The target is a phage gp6-like head-tail connector protein from Rhodobacterales, possibly a single domain of it. The site combines strand residues, several of them hydrophobic, with neighbouring loops, and it is edged with glutamates. The binder is a helical miniprotein of 71 residues.

Target sequence: MRVIEPPALAVSVEAFKRAVHLDGPDDDLLIAELLAAATEVVETAARRALMPRLVAFETPAGRWSRWYLPIAPVIELVEISAPAARLVRGFTEPALERTAAEGAVSLTALCGHEDPARIPRGLCQAVILLAKEWHDAGIGPVESAPPLSFGIQRLIRQARYARPMVSE

Starting binder: MDERLERIVKLAQLLVRANPKNPEYRRAAKKLLKRIPSREDREEFLELAEEADDPEAREVLREIYEEVEND

This is the structural model for those sequences.
């Protein structure tokens, strides 16, 4: 799958600063960068899109009647190469379903939480804790960050999208 | 009020707020608007979009509406 442009932050700089008791604007640019990186880490580990974004997908070739998307939730199909295929269970276990068809399907979908209140609070907390860990250590965003702490892993697992079998 | 029309307005607002300057996001919003078959309902889309709180989103949605009607 390919995300079309990075989304807005689910955890704002101001929400982070309140959560960790920071005042003033001195670190705002750094904090925004840390939150963006931490959000990407948490979203990847949880297989969940927090804020809405467009995502492009290619399904496997061959014969399949159901293909589970690799990220949840999926709000809406925007464009699809096989109009007879349809999205089901978009919030919980998003899948494309079709009958008597063969071949790969290309699509673009709007993924993420349509209502911010439905974003799992544990994932927002995981983003805050990870960004705080980096900020406290004086670390900028890094590709090869240390392994996630047990507490962060637990928060992610509680809200993780457990993708079913890739296709049926 | 038509639930489908309200749904399309909400989805277009989500797309515009997500990335108003990216052509793919604007094109996606345009495709959603084109799902509304009736010109009267598309005019109502504009009225509903003009009621949005975000001035930037209102301007972008108006531009998308005008593009659809000029196609």
């Amino acid at each position: 799958m390919r995300v079309i442009e990075p989304p807005a932050l689910a955890v704002s700089v101001e929400a982070f600063k309140r959560a960790v008791h920071l005042d003033g604007p001195d670190d705002d640019l750094l904090i925004a960068e840390l939150l963006a990186a931490a959000t990407e880490v948490v979203e990847t580990a949880a297989r969940r899109a927090l804020m809405p974004r467009l995502v492009a997908f290619e399904t496997p070739a061959g014969r399949w009647s159901r293909w589970y998307l690799p990220i949840a939730p999926v709000i809406e199909l925007v464009e699809i190469s096989a109009p007879a295929a349809r999205l089901v269970r978009g919030f919980t276990e998003p899948a494309l379903e079709r009958t008597a068809a063969e071949g790969a399907v290309s699509l673009t979908a709007l993924c993420g939480h349509e209502d911010p209140a439905r974003i799992p609070r544990g994932l927002c907390q995981a983003v805050i804790l990870l960004a705080k860990e980096w900020h406290d250590a004086g670390i900028g965003p890094v590709e090869s960050a240390p392994p996630l702490s047990f507490g962060i892993q637990r928060l992610i697992r509680q809200a993780r999208y457990a993708r079913p079998m890739v296709s049926e | 009020m038509d639930e489908r029309l309200e749904r399309i307005v909400k989805l277009a607002q989500l797309l515009v707020r997500a990335n108003p300057k990216n052509p793919e996001y604007r094109r996606a919003a345009k495709k959603l608007l084109k799902r509304i078959p009736s010109r009267e309902d598309r005019e109502e889309f504009l009225e509903l979009a003009e009621e949005a709180d975000d001035p930037e989103a209102r301007e972008v949605l108006r531009e998308i509406y005008e593009e659809v009607e000029n196609d």

Binder helix 1 lies against target L54, E76, L110 and E114, while helix 2 runs from target I4 across L54 to E76, V78 and E79. Every structure and every verdict on binding here is computed, and none has been measured. Each variant is built on the current lead, initially the starting binder, and judged against it. Position numbers in swaps refer to the binder.

## Variant 1

The swaps are A to D at position 18, E to G at 24 and Y to L at 25. Binder A18 grazes target P52 and binder E24 rests on target I4. Binder Y25 lies against target I4, R53 and L54, hydrogen-bonding to the backbones of I4 and L54. The set is predicted to be strongly deleterious. No reliable pose emerges, plausibly because leucine cannot replace the tyrosine's bonds, although the other swaps may contribute.

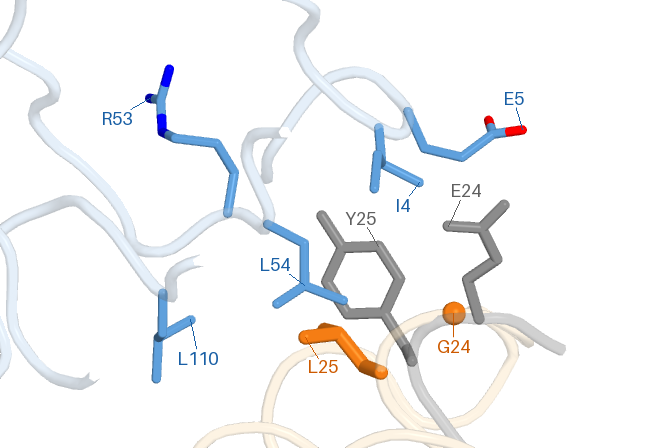
Y to L at 25 and E to G at 24, overlaid near target I4, R53 and L54, with old side chains gray, new ones orange and target residues blue. Dashes in these pictures mark polar contacts in a single prediction; the description keeps to bonds found in a majority of the models.

## Variant 2

L to M at position 15, which contacts target L54 and L110, accompanies Y to F at the hydrogen-bonding position 25. Together they are predicted to destabilize the complex greatly. The methionine keeps only L110, while the phenylalanine keeps R53 and L54 but loses I4 and both backbone bonds. The missing hydroxyl is a likely cause, though it is not tested alone.

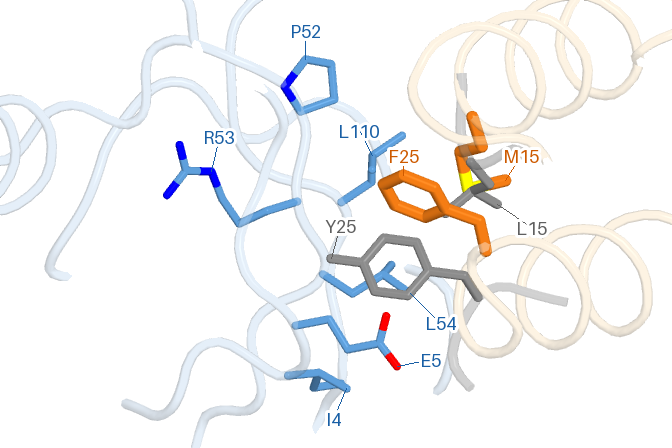
Y to F at 25 and L to M at 15, near target I4, R53, L54 and L110.

## Variant 3

L to I at position 14 alters a contact with target L110 and E114, and Y to E at 25 removes the ring beside target L54. The predicted effect is severely deleterious, with no dependable pose. Glutamate probably fits poorly here, bringing negative charge near target E5 without the ring's broad surface.

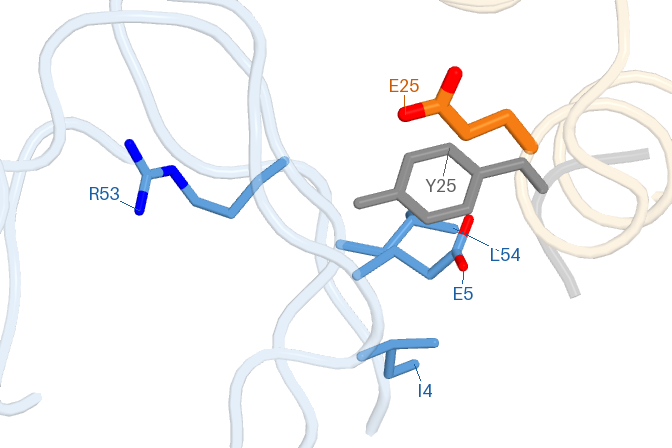
Y to E at 25, near target I4, E5, R53 and L54.

## Variant 4

Neither residue replaced by M to G at position 1 and R to K at 17 touches the target steadily. The pair is predicted to be beneficial and becomes the current lead. The new residues also stay clear of the target, so contacts do not explain the gain.

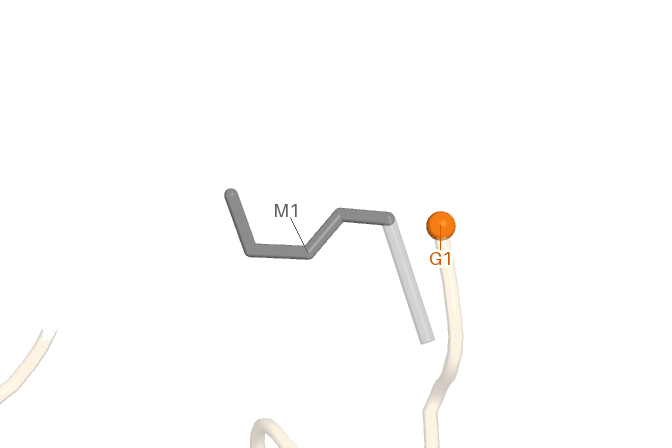
M to G at 1, with no target residue close enough to draw.

## Variant 5

L to M at position 11, against target E76, comes with A to V at 28, against target L54 and V78. A large destabilization of the complex is predicted. Both keep their partners, and the methionine adds L110. Binder R7 gains a salt bridge to target E76, but binder R35 loses its own, along with its bond to the L77 backbone, and binder E24 nears the like-charged target E79. The new side chains may nudge helix 2 out of place.

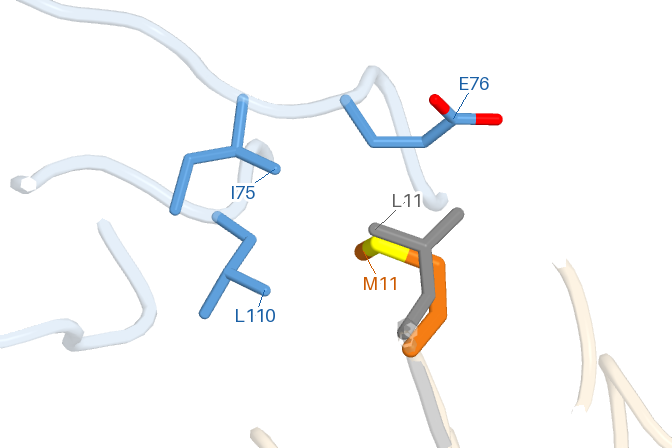
L to M at 11, near target I75, E76 and L110.

## Variant 6

The swaps are R to N at position 7, L to R at 14 and E to F at 24. The old residues respectively form a salt bridge with target E114, contact L110 and E114, and rest on I4. This combination is predicted to be highly deleterious and yields no trustworthy pose. Losing a charge pair while placing a charge against hydrophobic L110 could account for it.

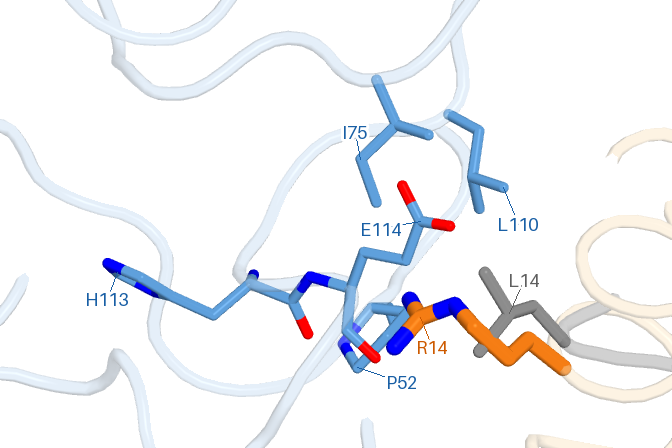
L to R at 14, overlaid near target P52, L110 and E114.

## Variant 7

G to D at position 1 and Q to M at 13, both without steady contacts, join L to R at 14, beside target L110 and E114. The variant is predicted to destabilize the complex markedly. The binder docks differently, with the arginine bridging target E76 and E114 and the other two still making no steady contact. Arginine seems to seek the acids at the expense of hydrophobic packing.

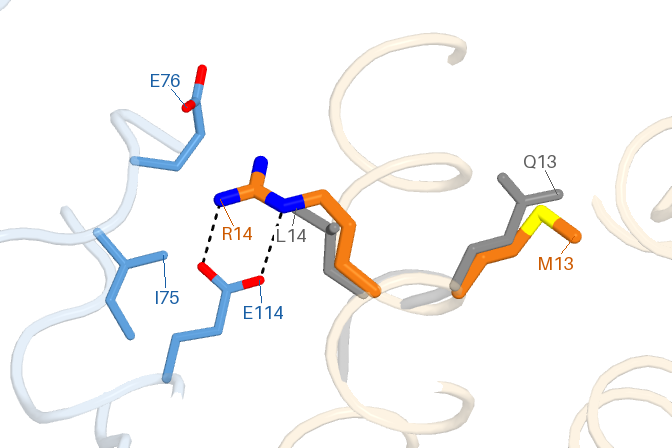
L to R at 14 and Q to M at 13, overlaid near target I75, E76 and E114.

## Variant 8

L to I at position 14, against target L110 and E114, returns with E to G at 44 and E to V at 56, both outside the interface. These swaps are predicted to stabilize the complex, and all are carried forward. The isoleucine keeps both partners and adds target P52. Its branched shape may fit better, though shedding two negative charges could also help against an acidic site. In hindsight, the glutamate is the likelier problem in variant 3.

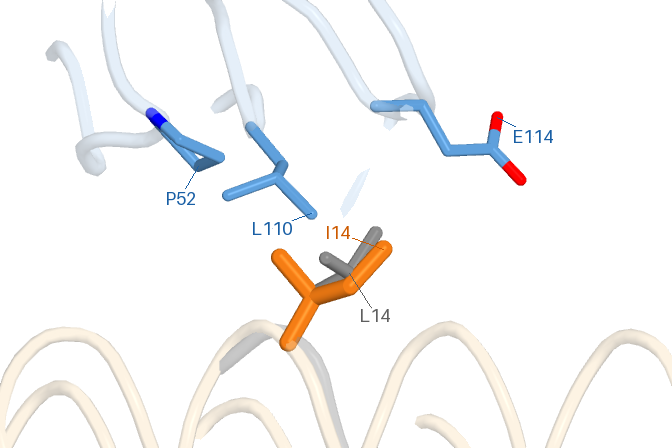
L to I at 14, near target P52, L110 and E114.

## Variant 9

This variant combines L to M at position 11, K to D at 31 and R to G at 35. The leucine contacts target E76, the lysine lies against E79, and the arginine pairs with E76 and bonds to the L77 and V78 backbones. Prediction finds the set strongly deleterious, with no credible pose. Helix 2 probably suffers from losing two positive charges and gaining a negative one opposite glutamates.

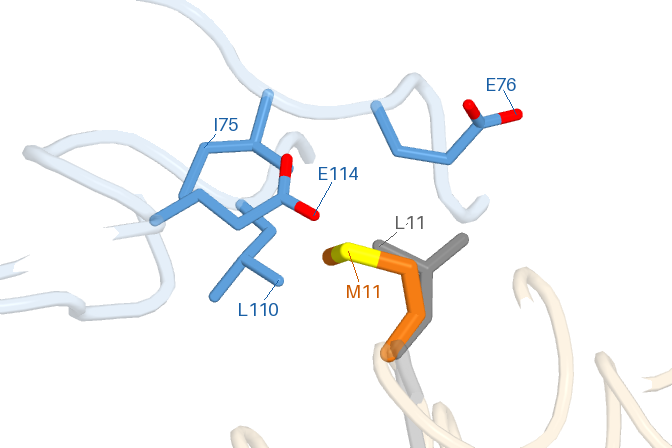
L to M at 11, overlaid near target E76, L110 and E114.

## Variant 10

R to K at position 7 changes a salt-bridge partner of target E114, and I to Y at 14 changes the contact with P52, L110 and E114. The complex is predicted to be heavily destabilized, and no pose is well supported. Since lysine preserves the charge, the tyrosine's bulk is the more obvious suspect, but the two are not separated.

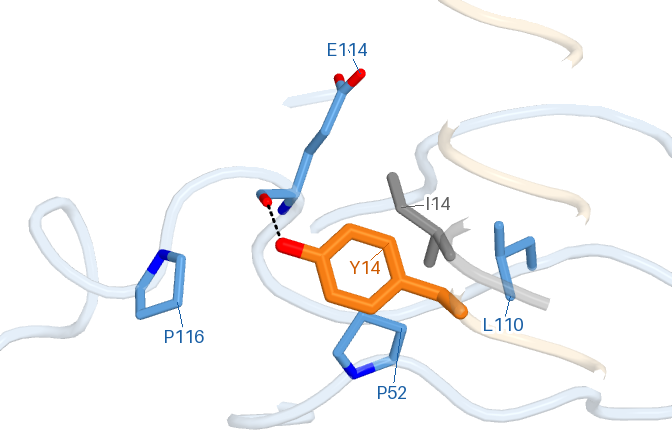
I to Y at 14, near target P52, L110 and E114.

## Variant 11

N to S at position 22, now only brushing target E5, is paired with E to R at 59, which has no steady contact. The result is predicted to be beneficial, making this the current lead. The serine also just brushes E5, and binder Y25 now packs against that residue. Binder R27 loses its salt bridge to target E79, and binder A28 leaves target V78. A better-seated tyrosine or a more positive binder may explain the gain.

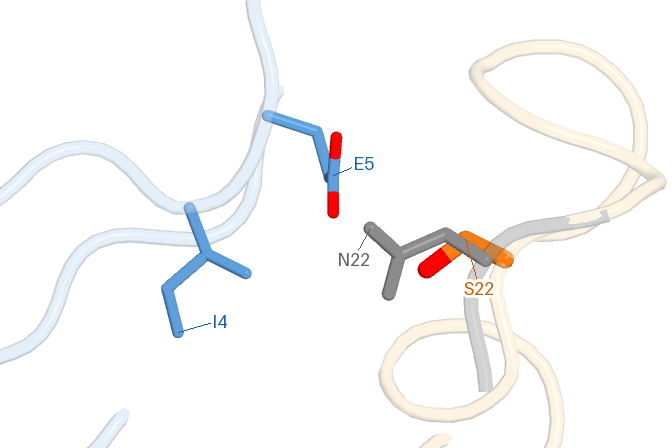
N to S at 22, near target I4 and E5.

## Variant 12

The swaps are R to N at position 7, L to M at 11 and I to Y at 14. The old residues contact target E114, E76, and the P52, L110 and E114 patch, respectively. A strongly deleterious effect is predicted. The pose shifts: the tyrosine reaches target A8, M51 and P52, the methionine takes over the isoleucine's patch, and the asparagine holds nothing. Binder K10 also loses target E114, so the new contacts apparently cannot repay the loss of both salt bridges there.

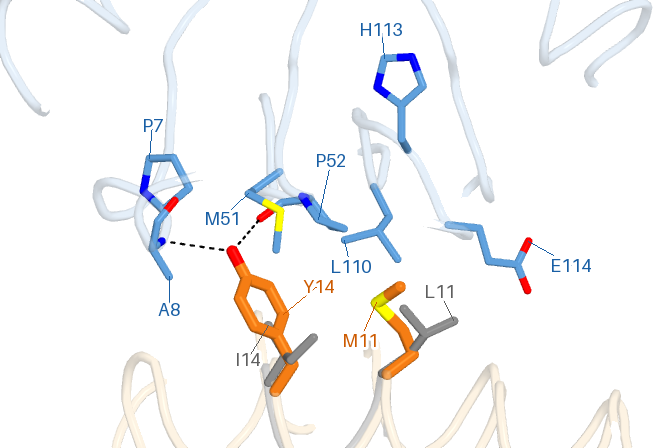
I to Y at 14 and L to M at 11, overlaid near target A8, M51, P52, L110 and E114.

## Variant 13

A to Q at position 18, at the edge of target P52, comes with I to V at 36, which lacks steady contacts. The pair is predicted to destabilize the complex. The glutamine bonds to the target A8 backbone, and other hydrogen bonds appear, but binder I14 loses target L110. That hydrophobic contact may be worth more than the added bonds.

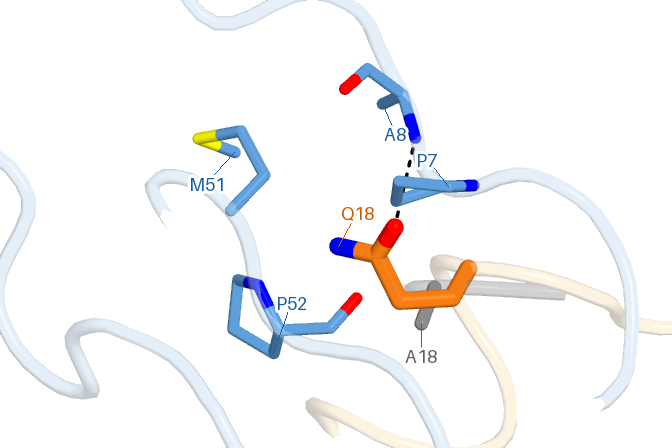
A to Q at 18, near target P7, A8 and P52.

## Variant 14

K to R at position 10 and L to V at 15 join A to Q at 18. The lysine both packs and pairs with target E114, the leucine contacts L54 and L110, and the alanine skims P52. This variant is predicted to be deleterious. The arginine keeps only the salt bridge, the valine keeps only L110, and the glutamine makes glancing contacts. Binder I14 again loses target L110, suggesting that glutamine at 18 lifts helix 1.

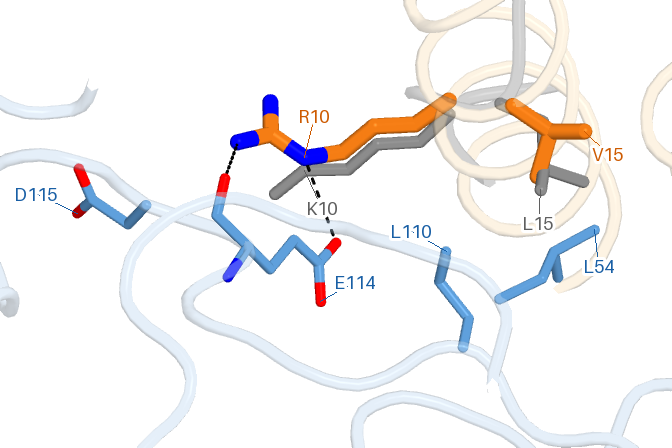
K to R at 10 and L to V at 15, near target L54, L110 and E114.

## Variant 15

R to K at position 27, K to G at 34 and D to P at 53 replace residues with no steady hold on the target. Destabilization of the complex is predicted. The only new contact is a faint one between the lysine and target E79, which explains little. Glycine within helix 2 might loosen the binder itself.

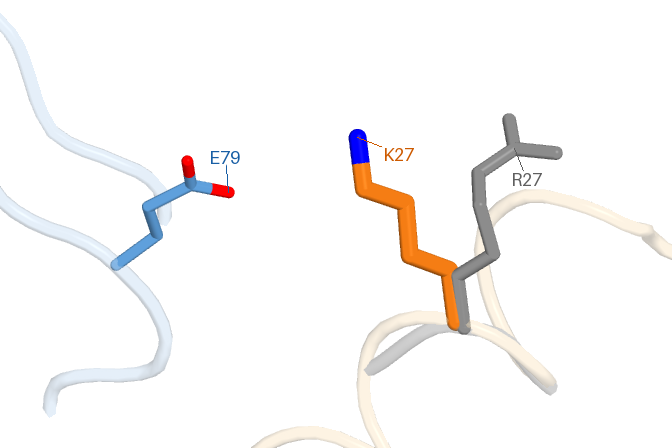
R to K at 27, near target E79.

## Variant 16

L to V at position 15, against target L54 and L110, is combined with A to V at 52, outside the interface. The outcome is predicted to be neutral, and the current lead stays. The valine at 15 touches only L110, so reaching L54 from here seems dispensable. This points to the other swaps as the trouble in variant 14.

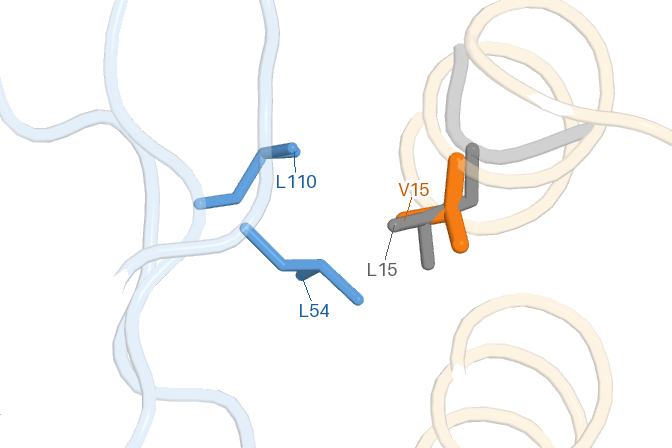
L to V at 15, near target L54 and L110.

## Variant 17

K to R at position 10, a partner of target E114, accompanies N to R at 19 and S to N at 22, both lightly touching target E5. The three are predicted to be deleterious. The arginine at 19 pairs with E5 and bonds to the target P6 and P7 backbones, and the asparagine also bonds to E5. However, binder Y25 loses E5, and position 10 stops packing against E114. Exposed polar contacts may compensate poorly for lost packing.

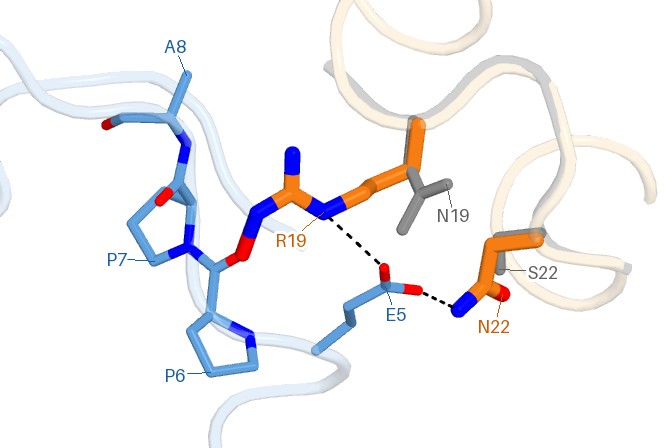
N to R at 19 and S to N at 22, near target E5, P6 and P7.

## Variant 18

The swaps are R to Y at position 7, I to L at 14 and K to R at 31. The old residues pair with target E114, fill the patch beside P52 and L110, and rest on E79, respectively. The variant is predicted to destabilize the complex severely. In a different pose, the tyrosine lies among target M51, P52 and E114 to P116, the leucine meets L54 and L110, and the arginine pairs with E76. Trading a salt bridge for a ring may pull the binder out of register.

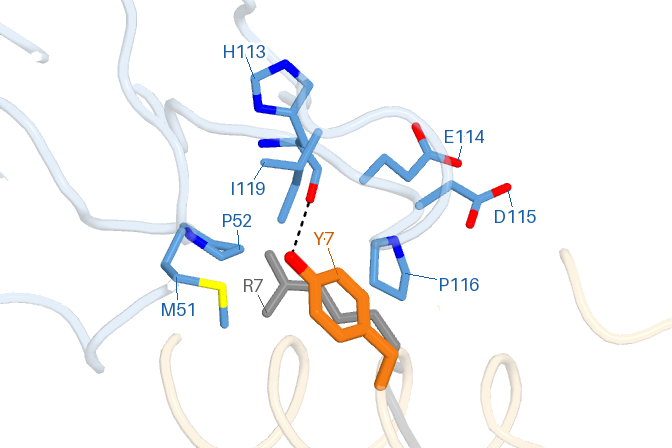
R to Y at 7, overlaid near target M51, P52, E114 and P116.

## Variant 19

N to H at position 19, which skims target E5, comes with R to A at 35, which holds target E76 and the L77 and V78 backbones. The prediction is strongly deleterious, with no convincing pose. Alanine can make none of those bonds, so losing the arginine is the likely cause, as in variant 9.

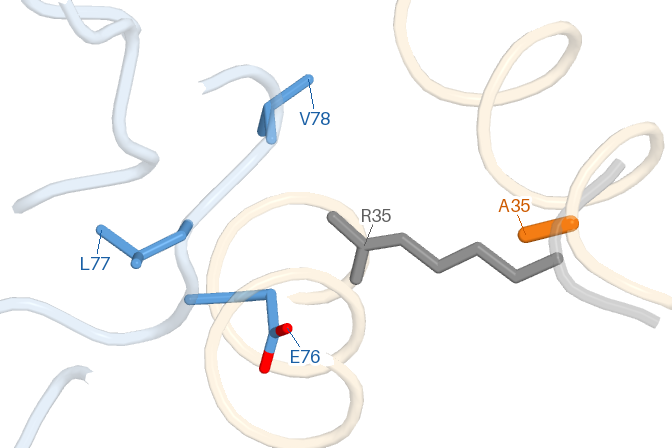
R to A at 35, overlaid near target E76, L77 and V78.

## The final design

Variant 11 is the best overall and is predicted to bind far better than the start, with a confidently modelled interface. It carries G1, I14, K17, S22, G44, V56 and R59.

Final binder: GDERLERIVKLAQILVKANPKSPEYRRAAKKLLKRIPSREDREGFLELAEEADDPVARRVLREIYEEVEND

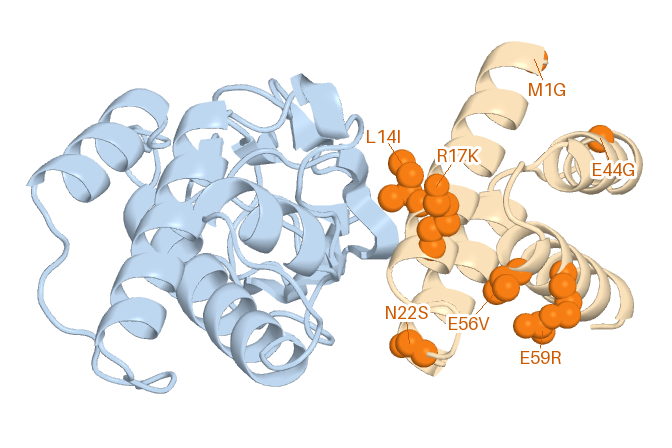
The whole final complex, with the target pale blue, the binder pale orange and side chains differing from the start as orange spheres.

The predictions favor a hydrophobic centre flanked by hydrogen bonds and positive charges, although every swap was tested in company. Binder position 25 favors tyrosine, which covers target L54 and bonds to the I4 and L54 backbones. Position 35 favors arginine, holding target E76 and the adjacent strand backbone, while R7 and K10 face target E114 and K31 lies against target E79.

Position 14 suits an aliphatic side chain, with isoleucine reaching target P52 as well as L110. Position 15 accepts leucine or valine, and the favored designs keep leucine at 11 and alanine at 18 and 28. The predictions argue against charge or an aromatic ring at 14, removing the basic residues that face the glutamates, and adding polar contacts at the rim at the cost of packing.